# Design review: a minibinder for a Pontibacillus IDEAL domain-containing protein

Target, an IDEAL domain-containing protein from Pontibacillus: MESTFLVTKSFKHKVDCFCSSKHHTNTIPFQRGDRIELTEDIKNVEPLGWYVRIVVNESYQVYVHIDDLEQFHDQNLICSEMDLELEYNYYSYKVNASLDHKDQERFMYYVQKLEDVNYVLTKTLAKTSS

Starting design, a 90-residue minibinder: MSRFARASDFENEELPEAFIEFAEEFLEEAIREVRRSGRADEERVFRLLLEIVQRFRREGGVESVDKVYAVKKGAERLFFLSQLFALRAR

Predicted starting complex, target first:
Amino acid sequence: MESTFLVTKSFKHKVDCFCSSKHHTNTIPFQRGDRIELTEDIKNVEPLGWYVRIVVNESYQVYVHIDDLEQFHDQNLICSEMDLELEYNYYSYKVNASLDHKDQERFMYYVQKLEDVNYVLTKTLAKTSS
Amino acid sequence: MSRFARASDFENEELPEAFIEFAEEFLEEAIREVRRSGRADEERVFRLLLEIVQRFRREGGVESVDKVYAVKKGAERLFFLSQLFALRAR
């Protein structure tokens, strides 16, 4: 099951508080290039519905409503890692095709797209010993 | 789910074929996952999409990569929604 997503556009999200004391609104910033892991930890919170625990940048966890996750995806705020790797491959092809056809306008467009995808894919994968 | 090889691992002349093969591998993995969970209607949809990609691959030509890309974008969205619905069924 696809579980790794990347933030493609920075945004802020108000997280629900389940504490018994009072409704609290905490706002979490999601920065472009942040890495989100969807876990299998889910819970139903009546009357609000289903929440999924996500792990952000391997550093903190938060519950997010399933409808909000769907909205993030629909608004192109998050994208699966696998889909972004396919985007990288596609834009690499379009860059080369633009060079072959001497189409400078398309070349500049697809180079920018390729650089954007590469940034998002690699921001949190900062050099590690491997 | 297996990671795909990055495009930088291939020579330029291999990129169109590699992209189409990666799209096929995505669809094959989606089929395996939905079959494991018994979602036959979703499996049939992904199998249809795979057949469409394979037809575009055989047809070739300038547009085949763009057509496969469009199918892949739709398939990824469908699979994402499928995963969210499966979570609620638990």

The site centers on a helical stretch of the target from Met82 to His101, where hydrophobic and aromatic side chains mix with charged ones. The binder's first and third helices lie against this stretch. The third continues past the target's Glu70, His73 and Asp74 to a patch that includes Ile42, Trp50, Val52 and Ile66.

All structures and binding outcomes here come from computation, with none measured in the laboratory. Each candidate carries substitutions in the binder and is compared with the working design, the best one up to that point.

1. Candidate p.Arg6Tyr is predicted to bind more weakly than the starting design. Arg6, in the binder's opening loop, hydrogen bonds to the target's Asn118. Tyrosine gives up the positive charge and flexible reach of arginine, which may matter beside this acidic target. The candidate has no reliable modelled pose, so the explanation is tentative.

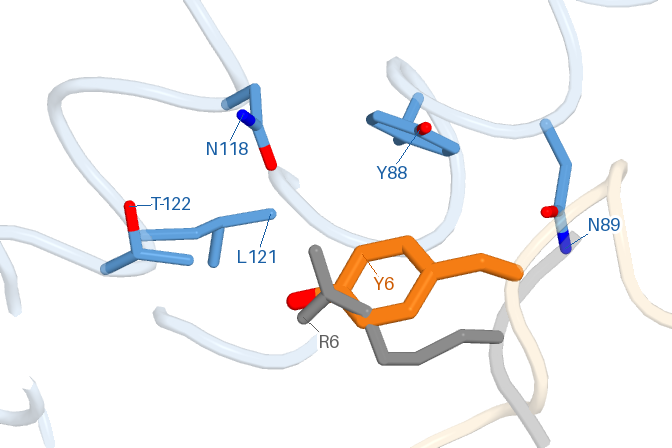
The p.Arg6Tyr substitution near the target's Asn118, with the old side chain in gray, the new one in orange and target residues in blue. These views use one predicted model apiece and draw its polar contacts as dashes; the text counts only contacts that most of the models share.

2. The pair p.Asn12Asp + p.Val65Pro is predicted to diminish binding. In the first helix, Asn12 hydrogen bonds to the target's Asn96, while Val65 in the third rests against the target's Tyr90 and Tyr93. Aspartate cannot donate a hydrogen bond and brings negative charge near the target's Asp100, and proline may distort the helix. No dependable pose emerges, and either substitution could be responsible.

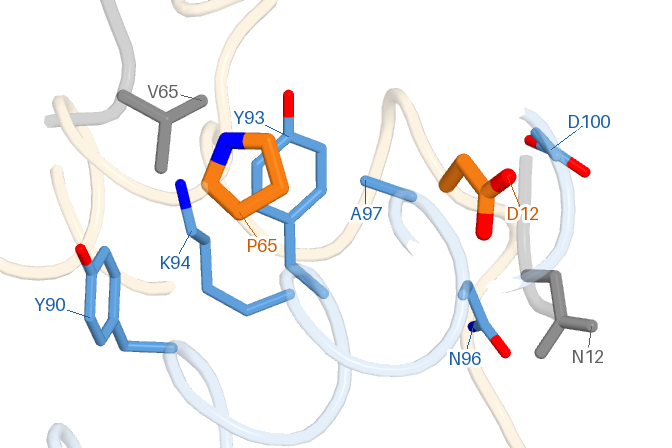
The p.Asn12Asp + p.Val65Pro candidate laid onto the earlier pose, with the target's Tyr90, Tyr93, Asn96 and Asp100.

3. With p.Phe22Leu, predicted binding is greatly improved. Leucine sits against the same target residues as the phenylalanine it replaces in the first helix, Leu86 and Asn89. Elsewhere, the binder's Glu76 loses its hydrogen bond to the target's His73 and approaches the like-charged Glu87, so the contacts do not explain the gain. Perhaps the smaller side chain lets the helices settle together more comfortably. This candidate becomes the working design.

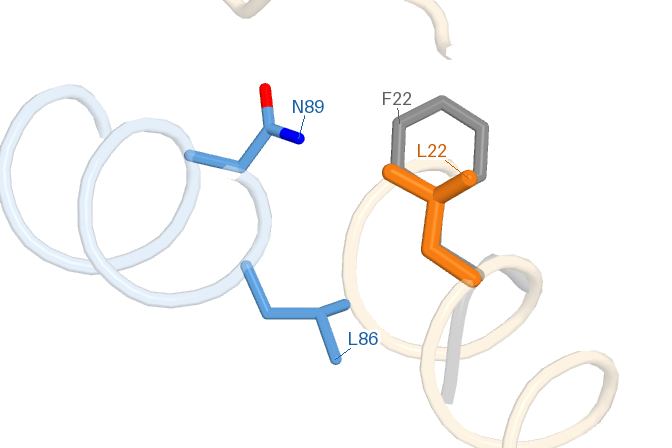
The p.Phe22Leu substitution beside the target's Leu86 and Asn89.

4. Candidate p.Leu15Lys + p.Tyr69Phe is expected to be a much weaker binder. Leu15, in the first helix, lies against the target's Ser92 and Tyr93. Tyr69, in the third, contacts the target's Glu87 and Tyr90 and hydrogen bonds to the glutamate. The pair puts a charge at a packing position and removes the tyrosine hydroxyl. Both are plausible costs, but the pose is too uncertain to show what happens.

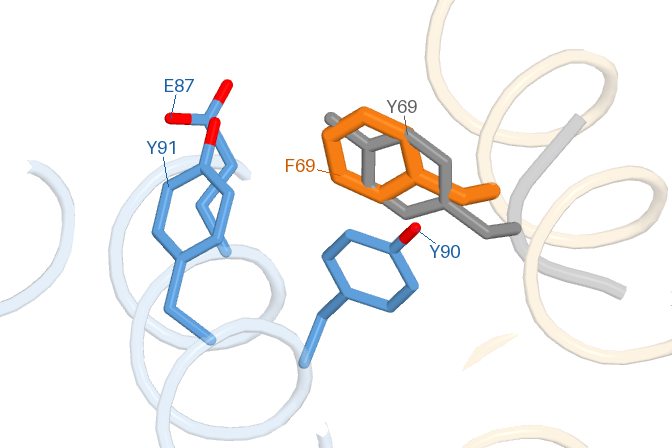
The p.Tyr69Phe substitution with the target's Glu87, Tyr90 and Tyr91.

5. On its own, p.Leu15Lys is predicted to bind worse. Lysine keeps no consistent contact with the target, and the binder shifts so that its Glu14 meets the target's Ser92 instead. A flexible, charged side chain is probably a poor replacement for leucine against the target's Tyr93. The loss is smaller than in candidate 4, which suggests that removing the Tyr69 hydroxyl adds a cost there.

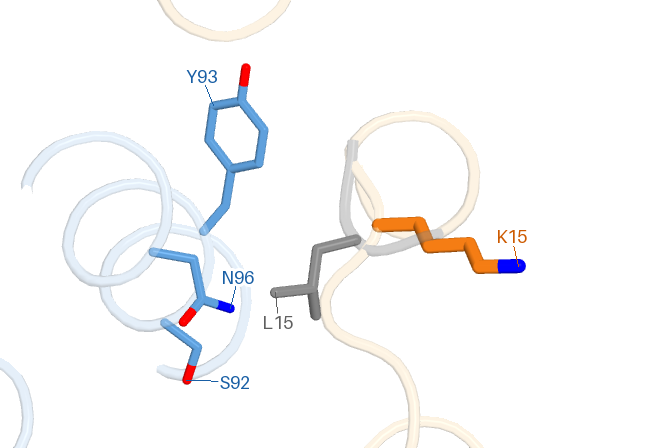
The p.Leu15Lys substitution with the target's Ser92, Tyr93 and Asn96.

6. Predicted binding is reduced by p.Asn12Gly + p.Lys72Ala. Glycine gives up the hydrogen bond and packing that Asn12 has with the target's Asn96. In the third helix, alanine only grazes the target's Leu86, which the long side chain of Lys72 covers. The binder's Tyr69 also loses its hydrogen bond to the target's Glu87, though its Lys73 gains a salt bridge to Asp83. Lost surface contact is a likely cause, but it cannot be assigned to one position.

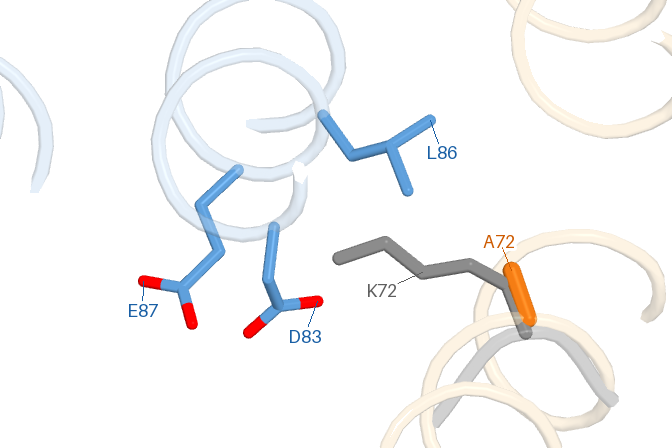
The p.Lys72Ala substitution with the target's Asp83, Leu86 and Glu87.

7. The combination p.Phe4Arg + p.Pro16Ala is predicted to boost binding. Position 4, in the opening loop, has no persistent target contact before or after, and Ala16 meets the target's Tyr93 just as proline does. The contacts therefore offer no explanation. Alanine may make the first helix more regular, and arginine may suit an exposed loop better than phenylalanine, but the effects cannot be separated. Both substitutions enter the working design.

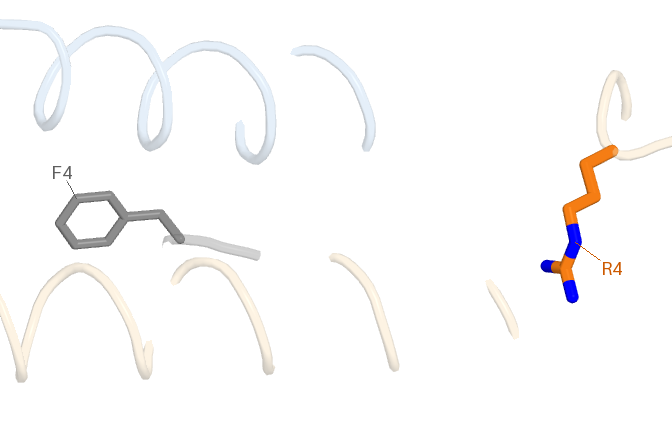
The p.Phe4Arg substitution, with the old binder laid onto the new pose and no target residue close enough to draw.

8. Candidate p.Asn12Phe + p.Leu87Met is predicted to bind more weakly. In the working design, Asn12 hydrogen bonds to the target's Asn96 and Asp100. Phenylalanine spreads across the target's Tyr93, Asn96 and Ala97 but forms neither bond. Near the end of the third helix, methionine moves to the target's Ile42 and Ile66, leaving Glu40 and Val52, where leucine sits. The lost polar bonds, the relocated packing or both may account for the result.

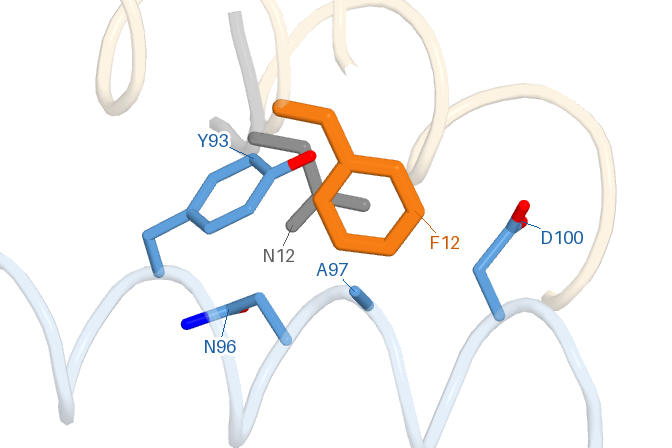
The p.Asn12Phe substitution with the target's Tyr93, Asn96, Ala97 and Asp100.

9. The single substitution p.Leu15Phe is expected to give a weaker binder. Leu15 by now touches the target's Ser92, Tyr93 and Asn96. Phenylalanine retains the first two and loses Asn96. Taken with the lysine result, this suggests that position 15 depends on shape as well as hydrophobicity, with branched leucine fitting better than a flat ring.

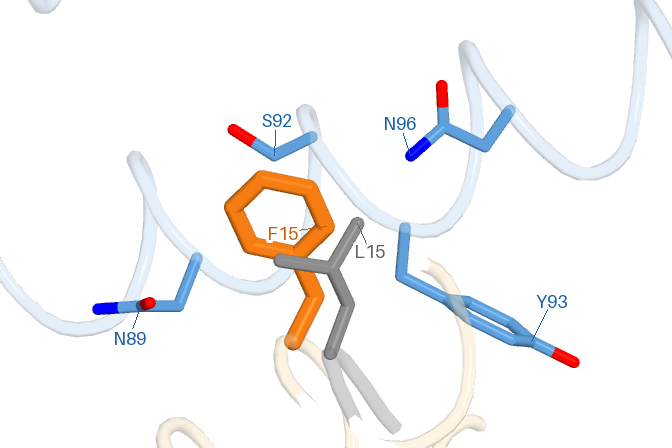
The p.Leu15Phe substitution among the target's Asn89, Ser92, Tyr93 and Asn96.

10. For p.Phe19Gln + p.Tyr69Val, predicted binding is sharply reduced. Phe19, in the first helix, covers the target's Leu86, Asn89 and Tyr90, and Tyr69 reaches Tyr90 from the third helix while bonding to the target's Glu87. The candidate removes both rings from the center of the interface and yields no trustworthy pose. Aromatic packing around the target's Tyr90 probably matters, although neither substitution is tested alone.

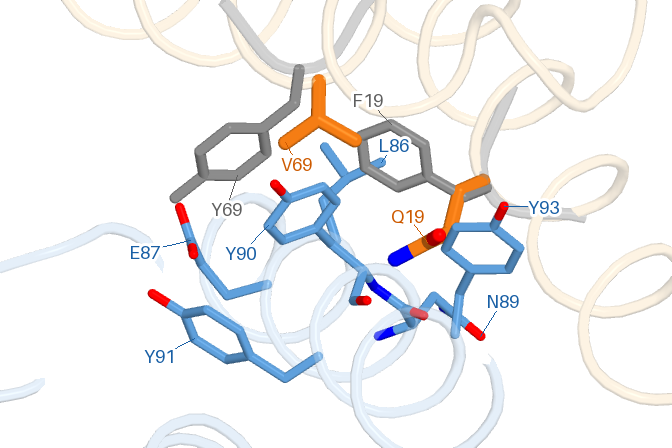
The p.Phe19Gln + p.Tyr69Val candidate laid onto the earlier pose, with the target's Leu86, Glu87, Asn89 and Tyr90.

11. Candidate p.Ser8His + p.Asp66Trp is predicted to bind far worse. Ser8, in the opening loop, only brushes the target's Asp100. Asp66, in the third helix, hydrogen bonds to the target's Tyr90 and forms a salt bridge with Lys94. Tryptophan is bulky and has no charge to pair with lysine, making it the likelier cause. However, the pose is unresolved and histidine could also contribute.

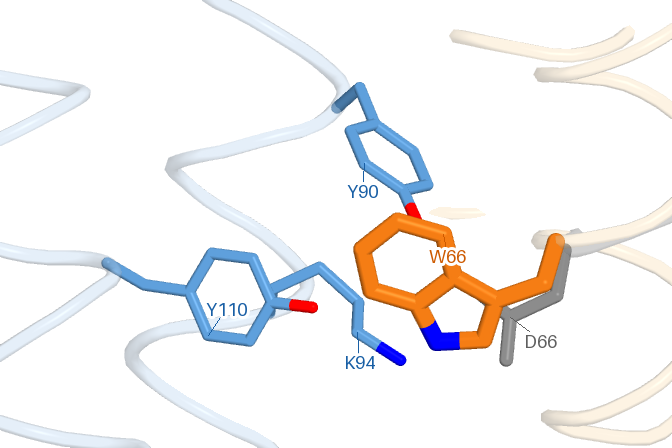
The p.Asp66Trp substitution laid onto the earlier pose, with the target's Tyr90 and Lys94.

12. The pair p.Ser8Tyr + p.Lys73Tyr is predicted to diminish binding greatly. Lys73, in the third helix, forms a salt bridge with the target's Glu87, which tyrosine cannot reproduce. The model gives no credible placement for this candidate. Lost charge pairing is a reasonable explanation, but as in candidate 11, a ring replaces the binder's small Ser8, so crowding in the loop is also possible.

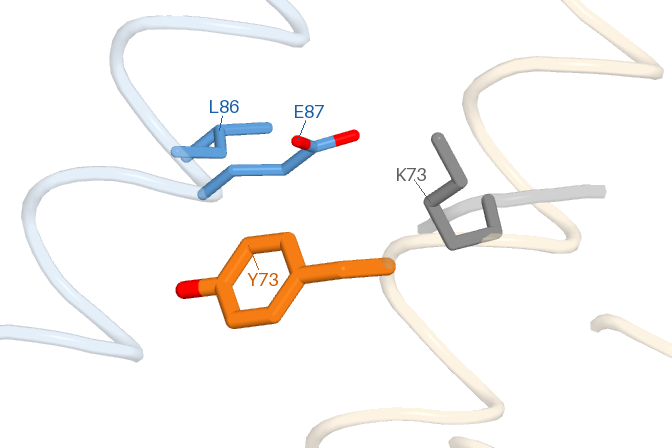
The p.Lys73Tyr substitution beside the target's Leu86 and Glu87.

13. With p.Leu87Ser, the design is predicted to bind much more weakly. The binder's Leu87 rests against the target's Glu40 and Val52, and the serine candidate has no reliable pose. Serine is too short and polar to cover the same surface. Because this substitution stands alone, it suggests that hydrophobic bulk here helps anchor the end of the third helix.

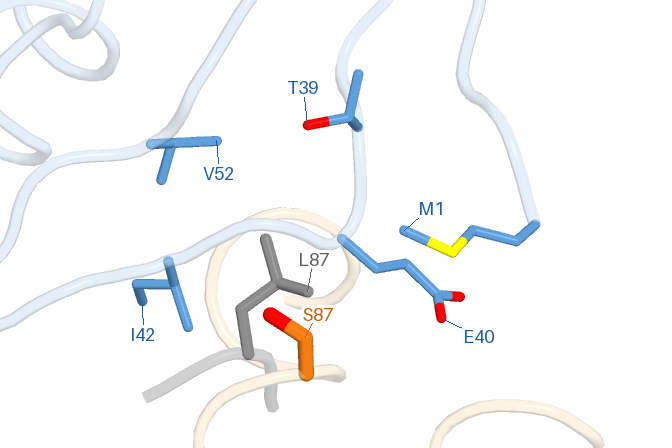
The p.Leu87Ser substitution laid onto the earlier pose, with the target's Glu40, Ile42 and Val52.

14. Candidate p.Asn12Thr + p.Val62Glu is predicted to bind more tightly. Thr12 gives up the hydrogen bond to the target's Asn96 but keeps one to Asp100, and it lies against Tyr93, Asn96 and Ala97. It thus combines the packing seen with phenylalanine with a polar bond that the ring cannot make. In the third helix, Val62 hardly reaches the target's Tyr93, whereas Glu62 hydrogen bonds to His101. Either substitution may supply the gain, and both join the working design.

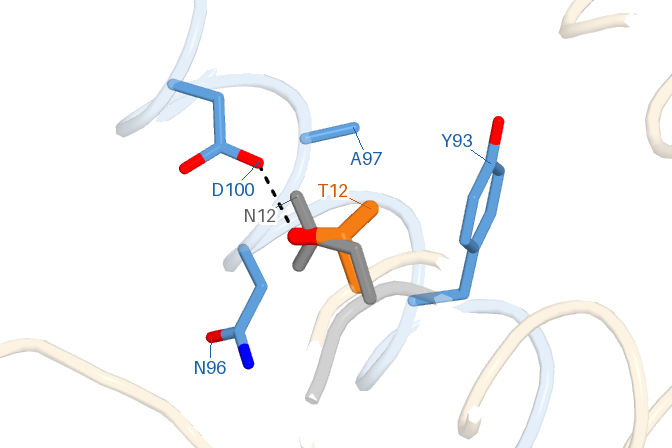
The p.Asn12Thr substitution with the target's Tyr93, Asn96, Ala97 and Asp100.

15. Alone, p.Asp66Val is expected to make a far weaker binder. Valine can form neither the hydrogen bond to the target's Tyr90 nor the salt bridge to Lys94, and no dependable pose is found. Unlike tryptophan in candidate 11, it adds little bulk. The loss of the carboxylate is an explanation that fits both results.

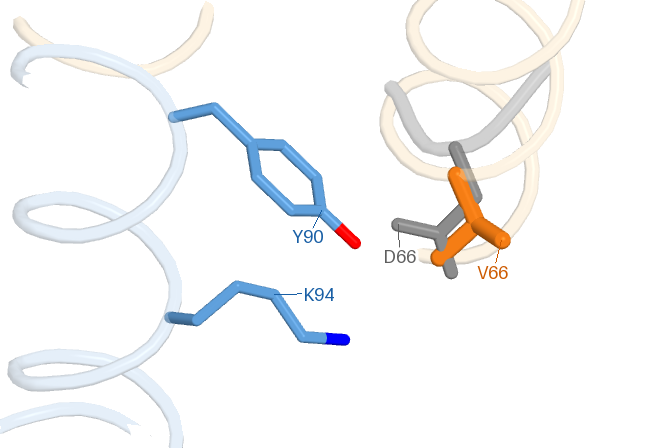
The p.Asp66Val substitution with the target's Tyr90 and Lys94.

16. Predicted binding is greatly reduced by p.Leu81Ile + p.Leu84Lys, both in the third helix. Ile81 retains little of leucine's contact with the target's Glu70. Lys84 still lies against the target's Ile66 and Glu70 and gains salt bridges to Asp67 and Glu70, but it loses Leu69. The binder's Leu87 also moves from the target's Glu40 and Val52 to Ile42. The new charge pairs apparently fail to compensate for disturbed packing, though the share of each substitution is unknown.

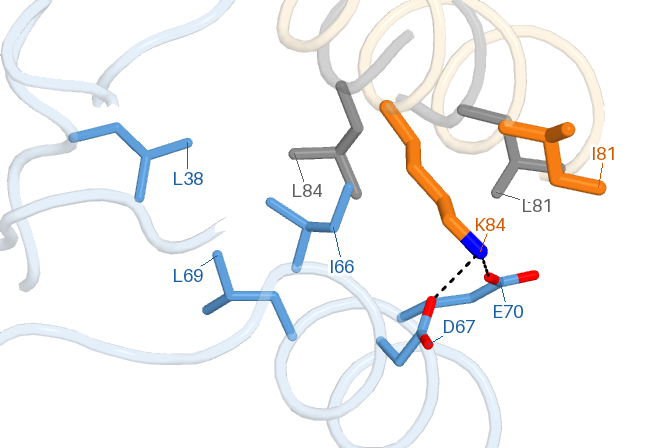
The p.Leu81Ile + p.Leu84Lys substitutions with the target's Ile66, Asp67, Leu69 and Glu70.

The best design overall is candidate 14, which carries p.Phe4Arg + p.Asn12Thr + p.Pro16Ala + p.Phe22Leu + p.Val62Glu. It is predicted to bind far better than the starting design, and its interface is modelled with confidence.

Final design: MSRRARASDFETEELAEAFIELAEEFLEEAIREVRRSGRADEERVFRLLLEIVQRFRREGGEESVDKVYAVKKGAERLFFLSQLFALRAR

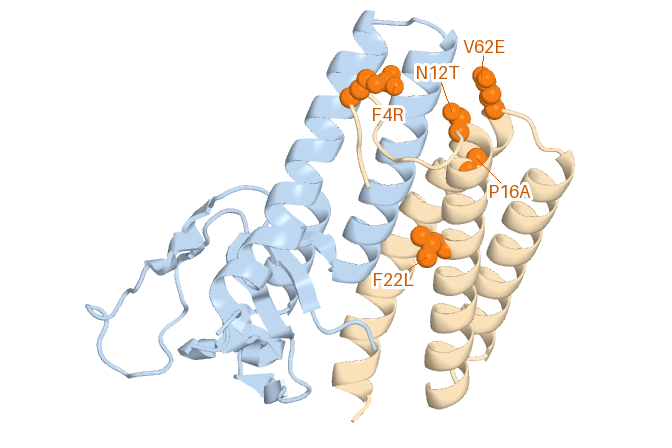
The final complex, with the target in pale blue, the binder in pale orange and side chains that differ from the start as orange spheres.

The predictions favor a binder that covers the target's helix from Leu86 to Tyr93 with well-fitted hydrophobic side chains. Single substitutions support leucine at binder position 22 over phenylalanine, and at position 15 over lysine or phenylalanine. They also support Asp66, facing the target's Tyr90 and Lys94, and Leu87, against the target's Val52. Arg6 is preferred to tyrosine, and in the final model it pairs with the target's Asp100.

Evidence from paired substitutions is less certain. It favors the binder's aromatic Phe19 and Tyr69 around the target's Tyr90, Lys72 and Lys73 beside the target's Glu87, and leucines at positions 81 and 84. Toward the target's Asp100 and His101, it favors a small hydrogen-bond donor such as Thr12 together with Glu62, while Arg4 and Ala16 are supported only as a pair.

The predictions argue against putting charged or small polar residues at the leucine packing positions, even where a salt bridge is available. They also discourage replacing the binder's Asp66 with a hydrophobic residue, or assuming that a larger ring will fit better than leucine.